The nanobody covers a mostly helical patch on its target, a DUF768 domain-containing protein from Bradyrhizobium. One side of this surface is aromatic, while the other mixes charged and small polar side chains.

Target sequence: MPTTTREYINFWVENSVHAAEQYGMPGASQSVDVLVDRLAEGAKTQNIPREALEKAVGDLKQYIEGKLATANRIEQDRRK

Starting nanobody sequence: EVQLVESGGGLVQAGGSLRLSCVASGITLSNYMLAWYRQPPGNERDWVATIMLSSTNYADSVKGRFTVSRDNAKNTLYLQMNSLEPEDTATYYCWDFRDGIWGQGTLVTVSS

Here is the predicted structure of the unmutated complex.
């Protein structure tokens, strides 16, 4: 079954965008541009062009920035 | 840490078959997006196949000849390569889309 654009984005973000200090994972500590490039590269292998990603969630850099910031905030709250 | 180790490469005649393996540690394959890439001699790395959950996708040049699969019990990703052509000669790599992690690669040489 083909993966829908929203399903791909949700799956990728859930598995790839983590807090900078969580479990030493380099994905959370890497630049937003690198994360966007990986999201788009993976999408290409699913026959999802970059235009479809942007149609679904808007500007990818802003979207990934928000997800990373949320992950970092949640992790900081957990450590309290 | 996530670790990917490729194996199964070798020398094979055109028309032959090989099965490559990629053993993963530090991750559960059922939850991640994994791919095979290949780097022909003197060229850039090219995408070959991707598996995400139960979904598979292939580059046009390998459709119908290559099959990607996963054995979750062994935490292993496979690439079954049939009807091999000299153009398939390359070092084959696993790729982890989450962390951008490559394995060390396994060389496949297809002779005419």
């Amino acid at each position: 079954m083909p993966t829908t654009t929203r399903e791909y984005i949700n799956f990728w973000v859930e598995n790839s965008v983590h807090a900078a200090e969580q479990y030493g994972m380099p994905g959370a500590s890497q630049s937003v541009d690198v994360l966007v490039d990986r999201l788009a590269e993976g999408a290409k292998t699913q026959n999802i062009p970059r235009e479809a990603l942007e149609k679904a969630v808007g500007d990818l850099k802003q979207y990934i920035e928000g997800k990373l910031a949320t992950a970092n905030r949640i992790e900081q709250d957990r450590r309290k | 840490e996530v670790q990917l180790v490729e194996s199964g490469g070798g020398l094979v005649q055109a028309g032959g078959s090989l099965r490559l393996s990629c053993v993963a540690s530090g991750i559960t394959l059922s939850n991640y997006m994994l791919a095979w890439y290949r780097q022909p001699p003197g060229n850039e790395r090219d995408w070959v196949a991707t598996i995400m959950l139960s979904s598979t996708n292939y580059a046009d040049s390998v459709k119908g000849r290559f099959t990607v699969s996963r054995d979750n019990a062994k935490n292993t990703l496979y690439l079954q390569m049939n009807s091999l052509e000299p153009e398939d000669t390359a070092t084959y790599y696993c790729w982890d889309f989450r962390d951008g992690i490559w394995g060390q690669g396994t060389l496949v040489t297809v002779s005419s």

Residues are numbered sequentially along each chain, without an antibody numbering scheme. The aromatic side comprises the target's Y8, F11 and W12, followed by N15 and S16; the other carries R38, E41, G42, T45 and Q46. All structures and binding effects here are computational estimates, untested by experiment. Each trial makes two replacements in the nanobody and is compared with the working design, the best one so far.

## Trial 1

What happens with N57D in CDR2 and D99W in CDR3?

Predicted affinity decreases sharply. Originally, N57 hydrogen-bonds to target Q46 and rests against T45 and Q46, while D99 touches target P26 and makes a backbone hydrogen bond to R38. The variant has no reliable pose, so the added charge and added bulk cannot be judged separately.

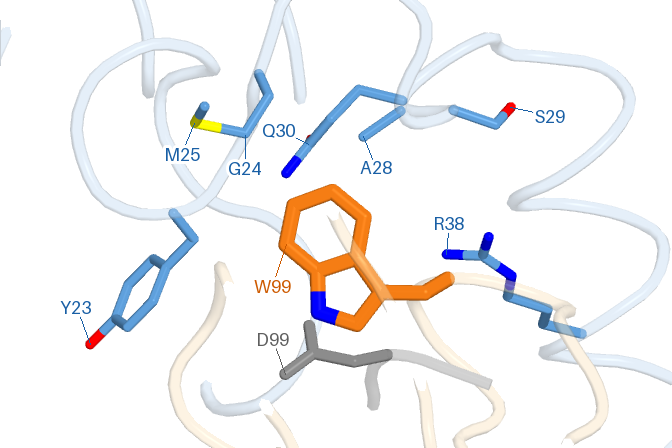
D99W near target M25, Q30 and R38, with the old side chain gray, the new one orange and target residues blue. The close-ups each come from a single predicted structure, whose polar contacts are dashed; the description keeps to bonds found in a majority of the models.

## Trial 2

How does the design respond to N31W and Y32K in CDR1?

The pair is predicted to be neutral and is not kept. Both positions only graze target F11 and N15, before and after, which may explain why such different side chains are tolerated.

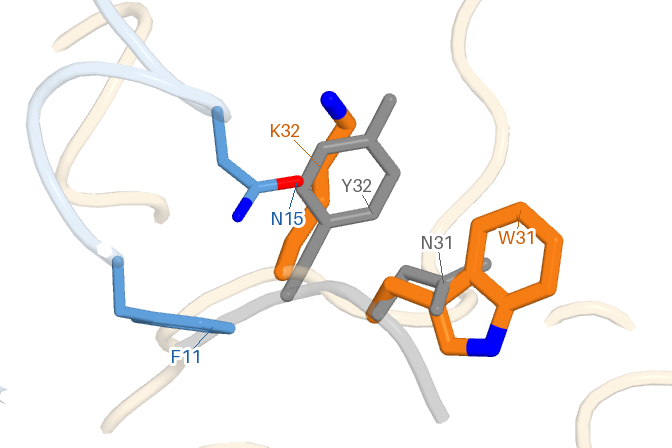
N31W and Y32K with target F11 and N15.

## Trial 3

What do S55N in CDR2 and F97Y in CDR3 do?

Predicted affinity is essentially unchanged, and the working design stays. N55 hydrogen-bonds to target T3 and Q46, which serine only brushed, and Y97 lies against target E41 and G42 as phenylalanine did. The new bonds may simply replace bonds to water.

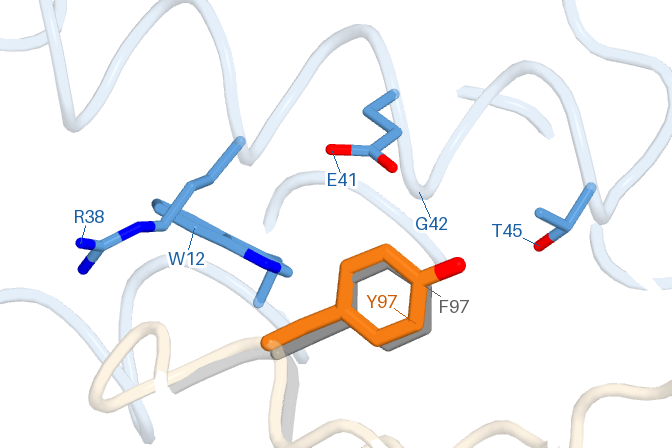
F97Y with target W12, R38, E41, G42 and T45.

## Trial 4

What comes of Y32L in CDR1 with L53F in CDR2?

The variant is predicted to bind about as tightly and is set aside. L32 loses tyrosine's faint contact with target F11 and N15. F53 leans on target F11 just as leucine did, so the ring finds no additional partner.

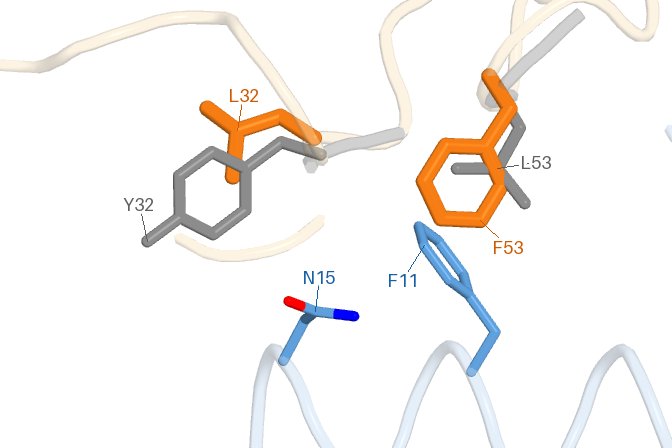
L53F and Y32L with target F11 and N15.

## Trial 5

How do T50W in CDR2 and F97L in CDR3 affect the complex?

They are predicted to destabilize it greatly, leaving the pose uncertain. In the working design, T50 touches and hydrogen-bonds to target T45, and F97 covers target E41 and G42. Tryptophan may crowd the first site, and leucine lacks a flat face to lay over a helical glycine.

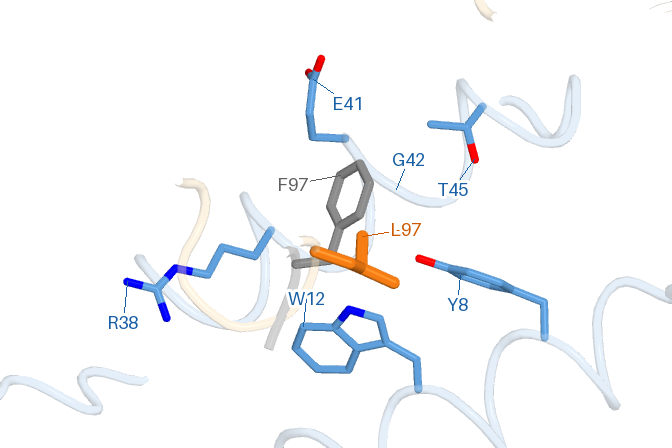
F97L with target Y8, W12, R38, E41, G42 and T45.

## Trial 6

What about N57K in CDR2 alongside D99E in CDR3?

This combination is predicted to be strongly deleterious, and no dependable pose emerges. Lysine replaces the compact amide that bonds to target Q46, while glutamate extends the acid beside target P26. Either longer side chain could be a poor fit.

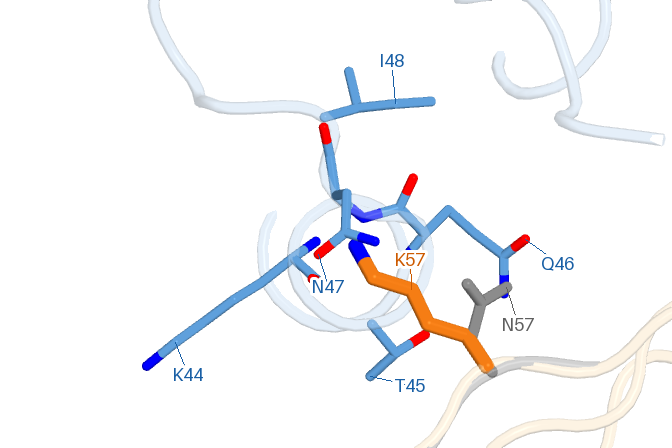
N57K, laid onto the earlier design's pose, with target K44, T45, Q46 and N47.

## Trial 7

What is the effect of Y32H in CDR1 and T50S in CDR2?

The predicted effect is neutral, so neither is adopted. H32 has no lasting target contact. S50 loses threonine's packing against target T45 but keeps a hydroxyl, which bonds to both T45 and Q46 and may compensate.

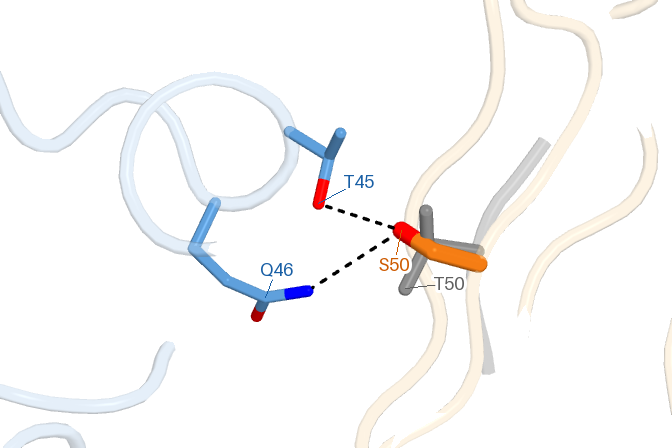
T50S with target T45 and Q46.

## Trial 8

How does the nanobody fare with M33V in CDR1 and G100P in CDR3?

It is predicted to bind far more weakly, with no trustworthy pose. M33 spans target Y8, G42 and Q46, a reach that valine probably lacks. G100 only skims target R38, but proline could restrict the shape of CDR3.

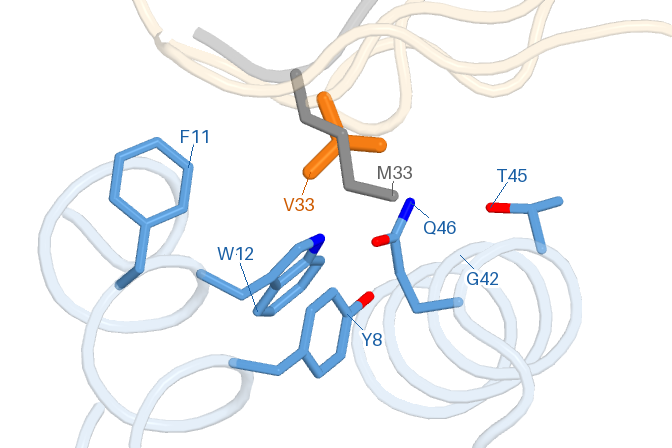
M33V with target Y8, F11, W12, G42, T45 and Q46.

## Trial 9

What follows from T50H and N57L, both in CDR2?

A large decrease in predicted affinity follows, and the binding geometry is unresolved. The original residues hydrogen-bond to target T45 and Q46, respectively. Histidine is much bulkier than threonine and leucine's side chain cannot hydrogen-bond, so both may suit this polar spot poorly.

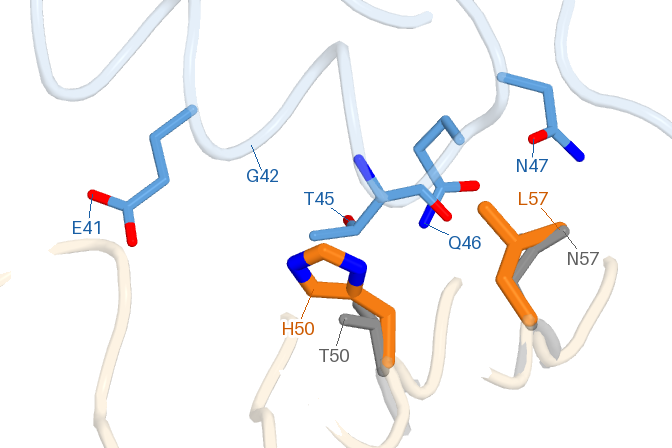
N57L and T50H, laid onto the earlier design's pose, with target E41, G42, T45, Q46 and N47.

## Trial 10

What happens with Y32N in CDR1 and D99N in CDR3?

Predicted affinity increases, and this becomes the working design. N32 makes no stable target contact. N99 only brushes target R38, giving up aspartate's backbone bond there and its contact with P26. Elsewhere, the nanobody's R98 gains a hydrogen bond to the backbone of target N15, while N57 loses some packing.

These contacts do not readily explain the gain. Earlier tolerance at position 32 hints that removing the charge at 99 matters more, but neither replacement is tested alone.

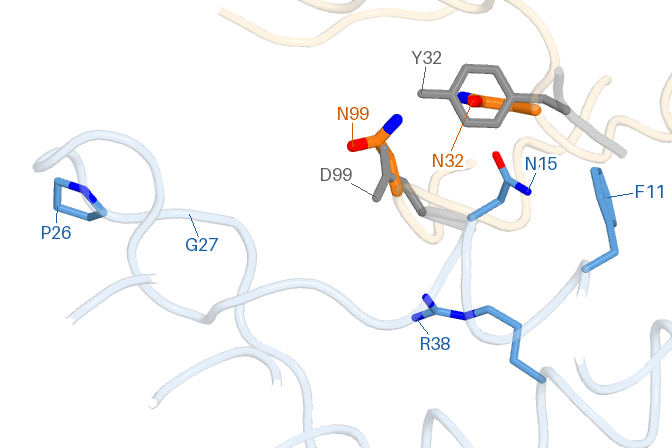
D99N and Y32N with target F11, N15, P26, G27 and R38.

## Trial 11

What do S55T in CDR2 and G100R in CDR3 bring?

They are predicted to destabilize the complex severely, and the variant cannot be placed with confidence. S55 only grazes target M1 and T3. Arginine at 100 could be repelled by nearby target R38, or the loop may need glycine's flexibility.

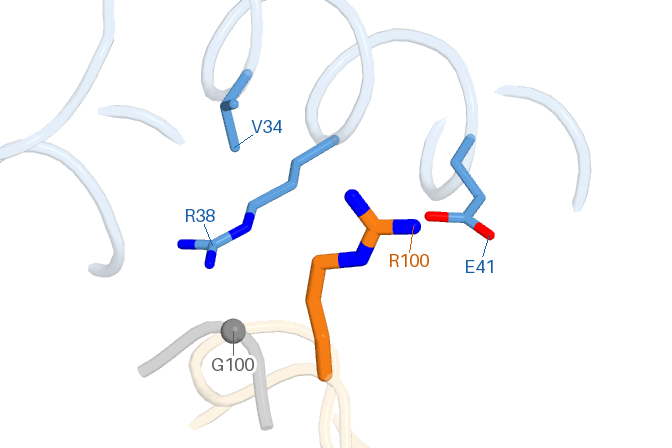
G100R with target V34, R38 and E41.

## Trial 12

How do T50V in CDR2 and F97M in CDR3 compare with the working design?

The variant is predicted to bind more weakly, and its pose is doubtful. Valine keeps threonine's shape but lacks the hydroxyl for bonding to target T45. Methionine removes the ring that now lies against target R38, E41 and G42. Either loss could be responsible.

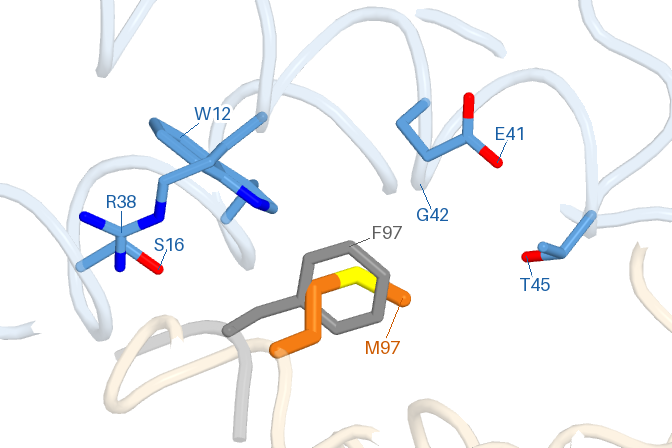
F97M with target W12, S16, R38, E41, G42 and T45.

## Trial 13

What results from L53I in CDR2 with G100A in CDR3?

Predicted affinity decreases steeply, with no credible pose to inspect. Isoleucine shifts the branching of the side chain that meets target F11, and alanine adds just a methyl near target R38. Since position 53 tolerates phenylalanine, a backbone requirement for glycine at 100 is plausible, though unproven.

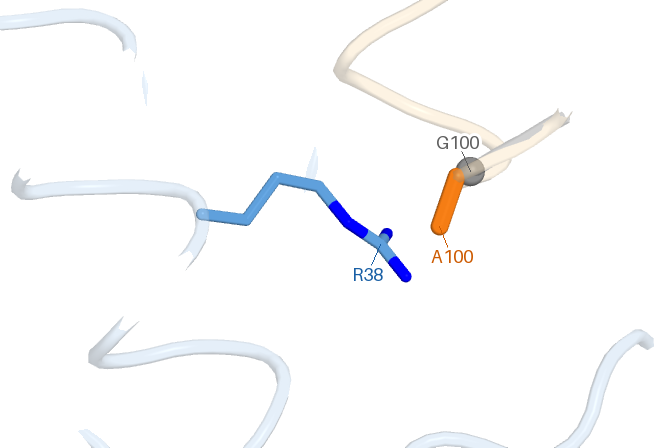
G100A, laid onto the earlier design's pose, with target R38.

## Trial 14

What is the result of L53R in CDR2 and R98F in CDR3?

The pair is predicted to be highly beneficial and enters the working design. R53 preserves leucine's contact with target F11. R98 lay along target N15, S16 and H18, bonding to the N15 backbone; F98 instead nestles against F11, W12 and N15 and makes a backbone hydrogen bond to R38. The nanobody's F97 also gains a backbone bond to target W12, and both it and N57 now touch T45.

Burying a ring among the target's aromatics is the likeliest explanation, although R53 may contribute.

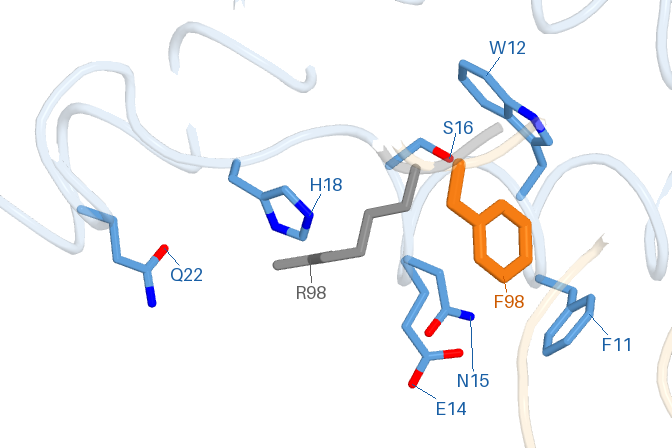
R98F with target F11, W12, N15, S16 and H18.

## Trial 15

How does binding change with R53Y and S55Y in CDR2?

It is predicted to weaken. Y53 still meets target F11, while Y55 grazes M1 where serine grazed Q46. The nanobody's M52 loses target T3, and N57 trades its Q46 bond and T45 packing for a bond to the T45 backbone. The two rings may nudge the loop out of position.

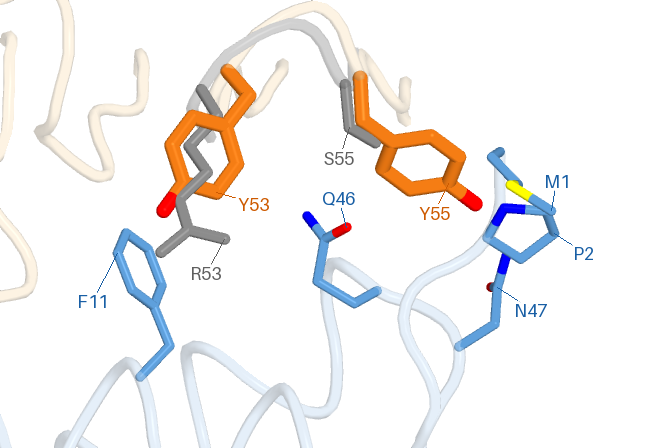
R53Y and S55Y with target M1, P2, F11, Q46 and N47.

## Trial 16

What about N31G in CDR1 together with T50S in CDR2?

These replacements are predicted to be deleterious. G31 keeps only a faint contact with target F11. S50 now merely brushes target T45 and Q46, without the hydrogen bonds it made in trial 7. Serine may hold this site less reliably than threonine, though glycine could also loosen CDR1.

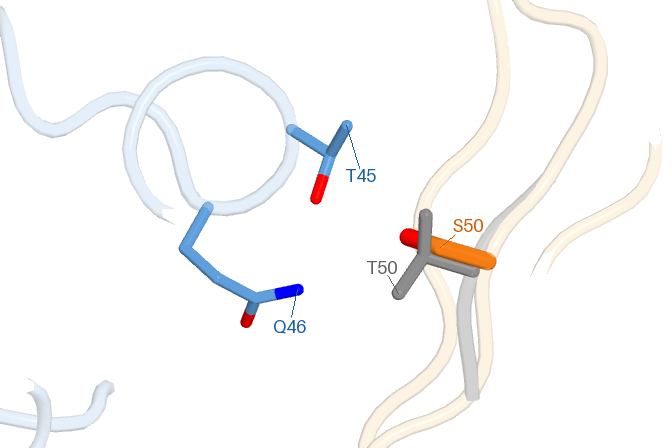
T50S with target T45 and Q46.

## Trial 17

What do N31W in CDR1 and F98Q in CDR3 do to the complex?

They are predicted to destabilize it substantially. W31 has no persistent target contact, though neighboring N32 now touches target F11. Q98 retains target N15 but loses phenylalanine's contacts with F11, W12 and R38, and F97 loses its backbone bond to W12. Because N31W appears in a neutral pair earlier, the missing ring is the likelier cause.

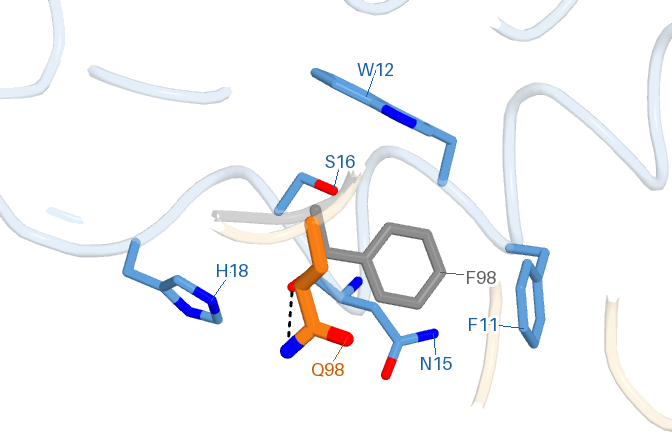
F98Q with target F11, W12, N15, S16 and H18.

## Trial 18

How does the design respond to M33Y in CDR1 and G100D in CDR3?

It is predicted to bind much more weakly, and no reliable pose is found. Tyrosine may be too broad for methionine's place among target Y8, G42 and Q46. Aspartate could in principle pair with target R38, so charge repulsion alone seems unlikely to explain the losses involving position 100.

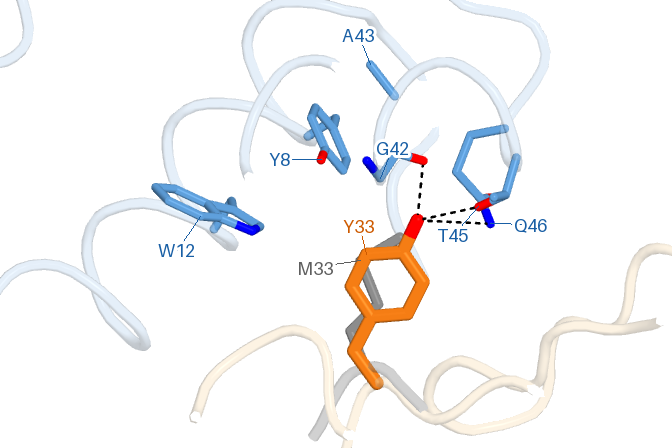
M33Y with target Y8, W12, G42, T45 and Q46.

## Trial 19

What happens with N57T in CDR2 and G100F in CDR3?

Predicted affinity decreases greatly. T57 bonds to the backbone of target T45 and touches Q46, but lacks asparagine's hydrogen bond to Q46. F100 reaches target W12, G27 and R38, far more than glycine does. However, three nanobody contacts disappear: W95 with R38, M52 with Q46, and the F97 backbone bond to W12. The new ring may gain its contacts by displacing better ones.

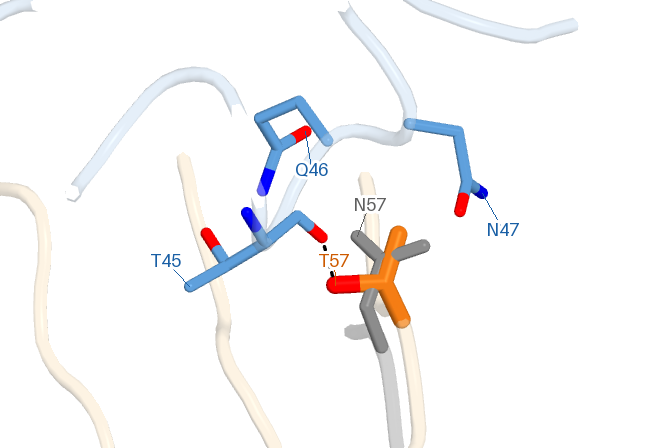
N57T with target T45, Q46 and N47.

## What this target wants

The best design comes from trial 14 and carries Y32N, L53R, R98F and D99N. It is predicted to bind far more tightly than the starting nanobody, with a confidently modeled interface.

Final sequence: EVQLVESGGGLVQAGGSLRLSCVASGITLSNNMLAWYRQPPGNERDWVATIMRSSTNYADSVKGRFTVSRDNAKNTLYLQMNSLEPEDTATYYCWDFFNGIWGQGTLVTVSS

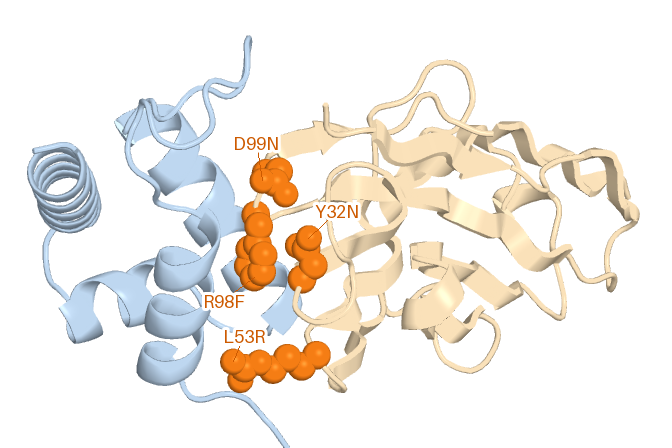
The final complex, with the target pale blue, the nanobody pale orange and side chains that differ from the start as orange spheres.

The predictions favor two aromatic residues in CDR3: F98 against target F11, W12 and N15, and F97 over target E41, G42 and T45, with their backbones bonding to W12 and R38. Tyrosine appears acceptable at 97. Flexible M33 and M52 cover target Y8 and its surroundings, R53 meets F11, and compact, polar T50 and N57 bond to T45 and Q46. Untested nanobody residues also make contact: Y37 with target E41, W47 with T45, and W95 with R38.

Position 32 appears permissive, and neutral asparagine is the favored residue at 99. The predictions argue against bulk or loss of the hydroxyl at 50, non-aromatic residues at 97, glutamine at 98, and replacing M33, N57 or G100. All five replacements of G100 accompany large predicted losses, but, like every preference here, this is inferred from paired changes.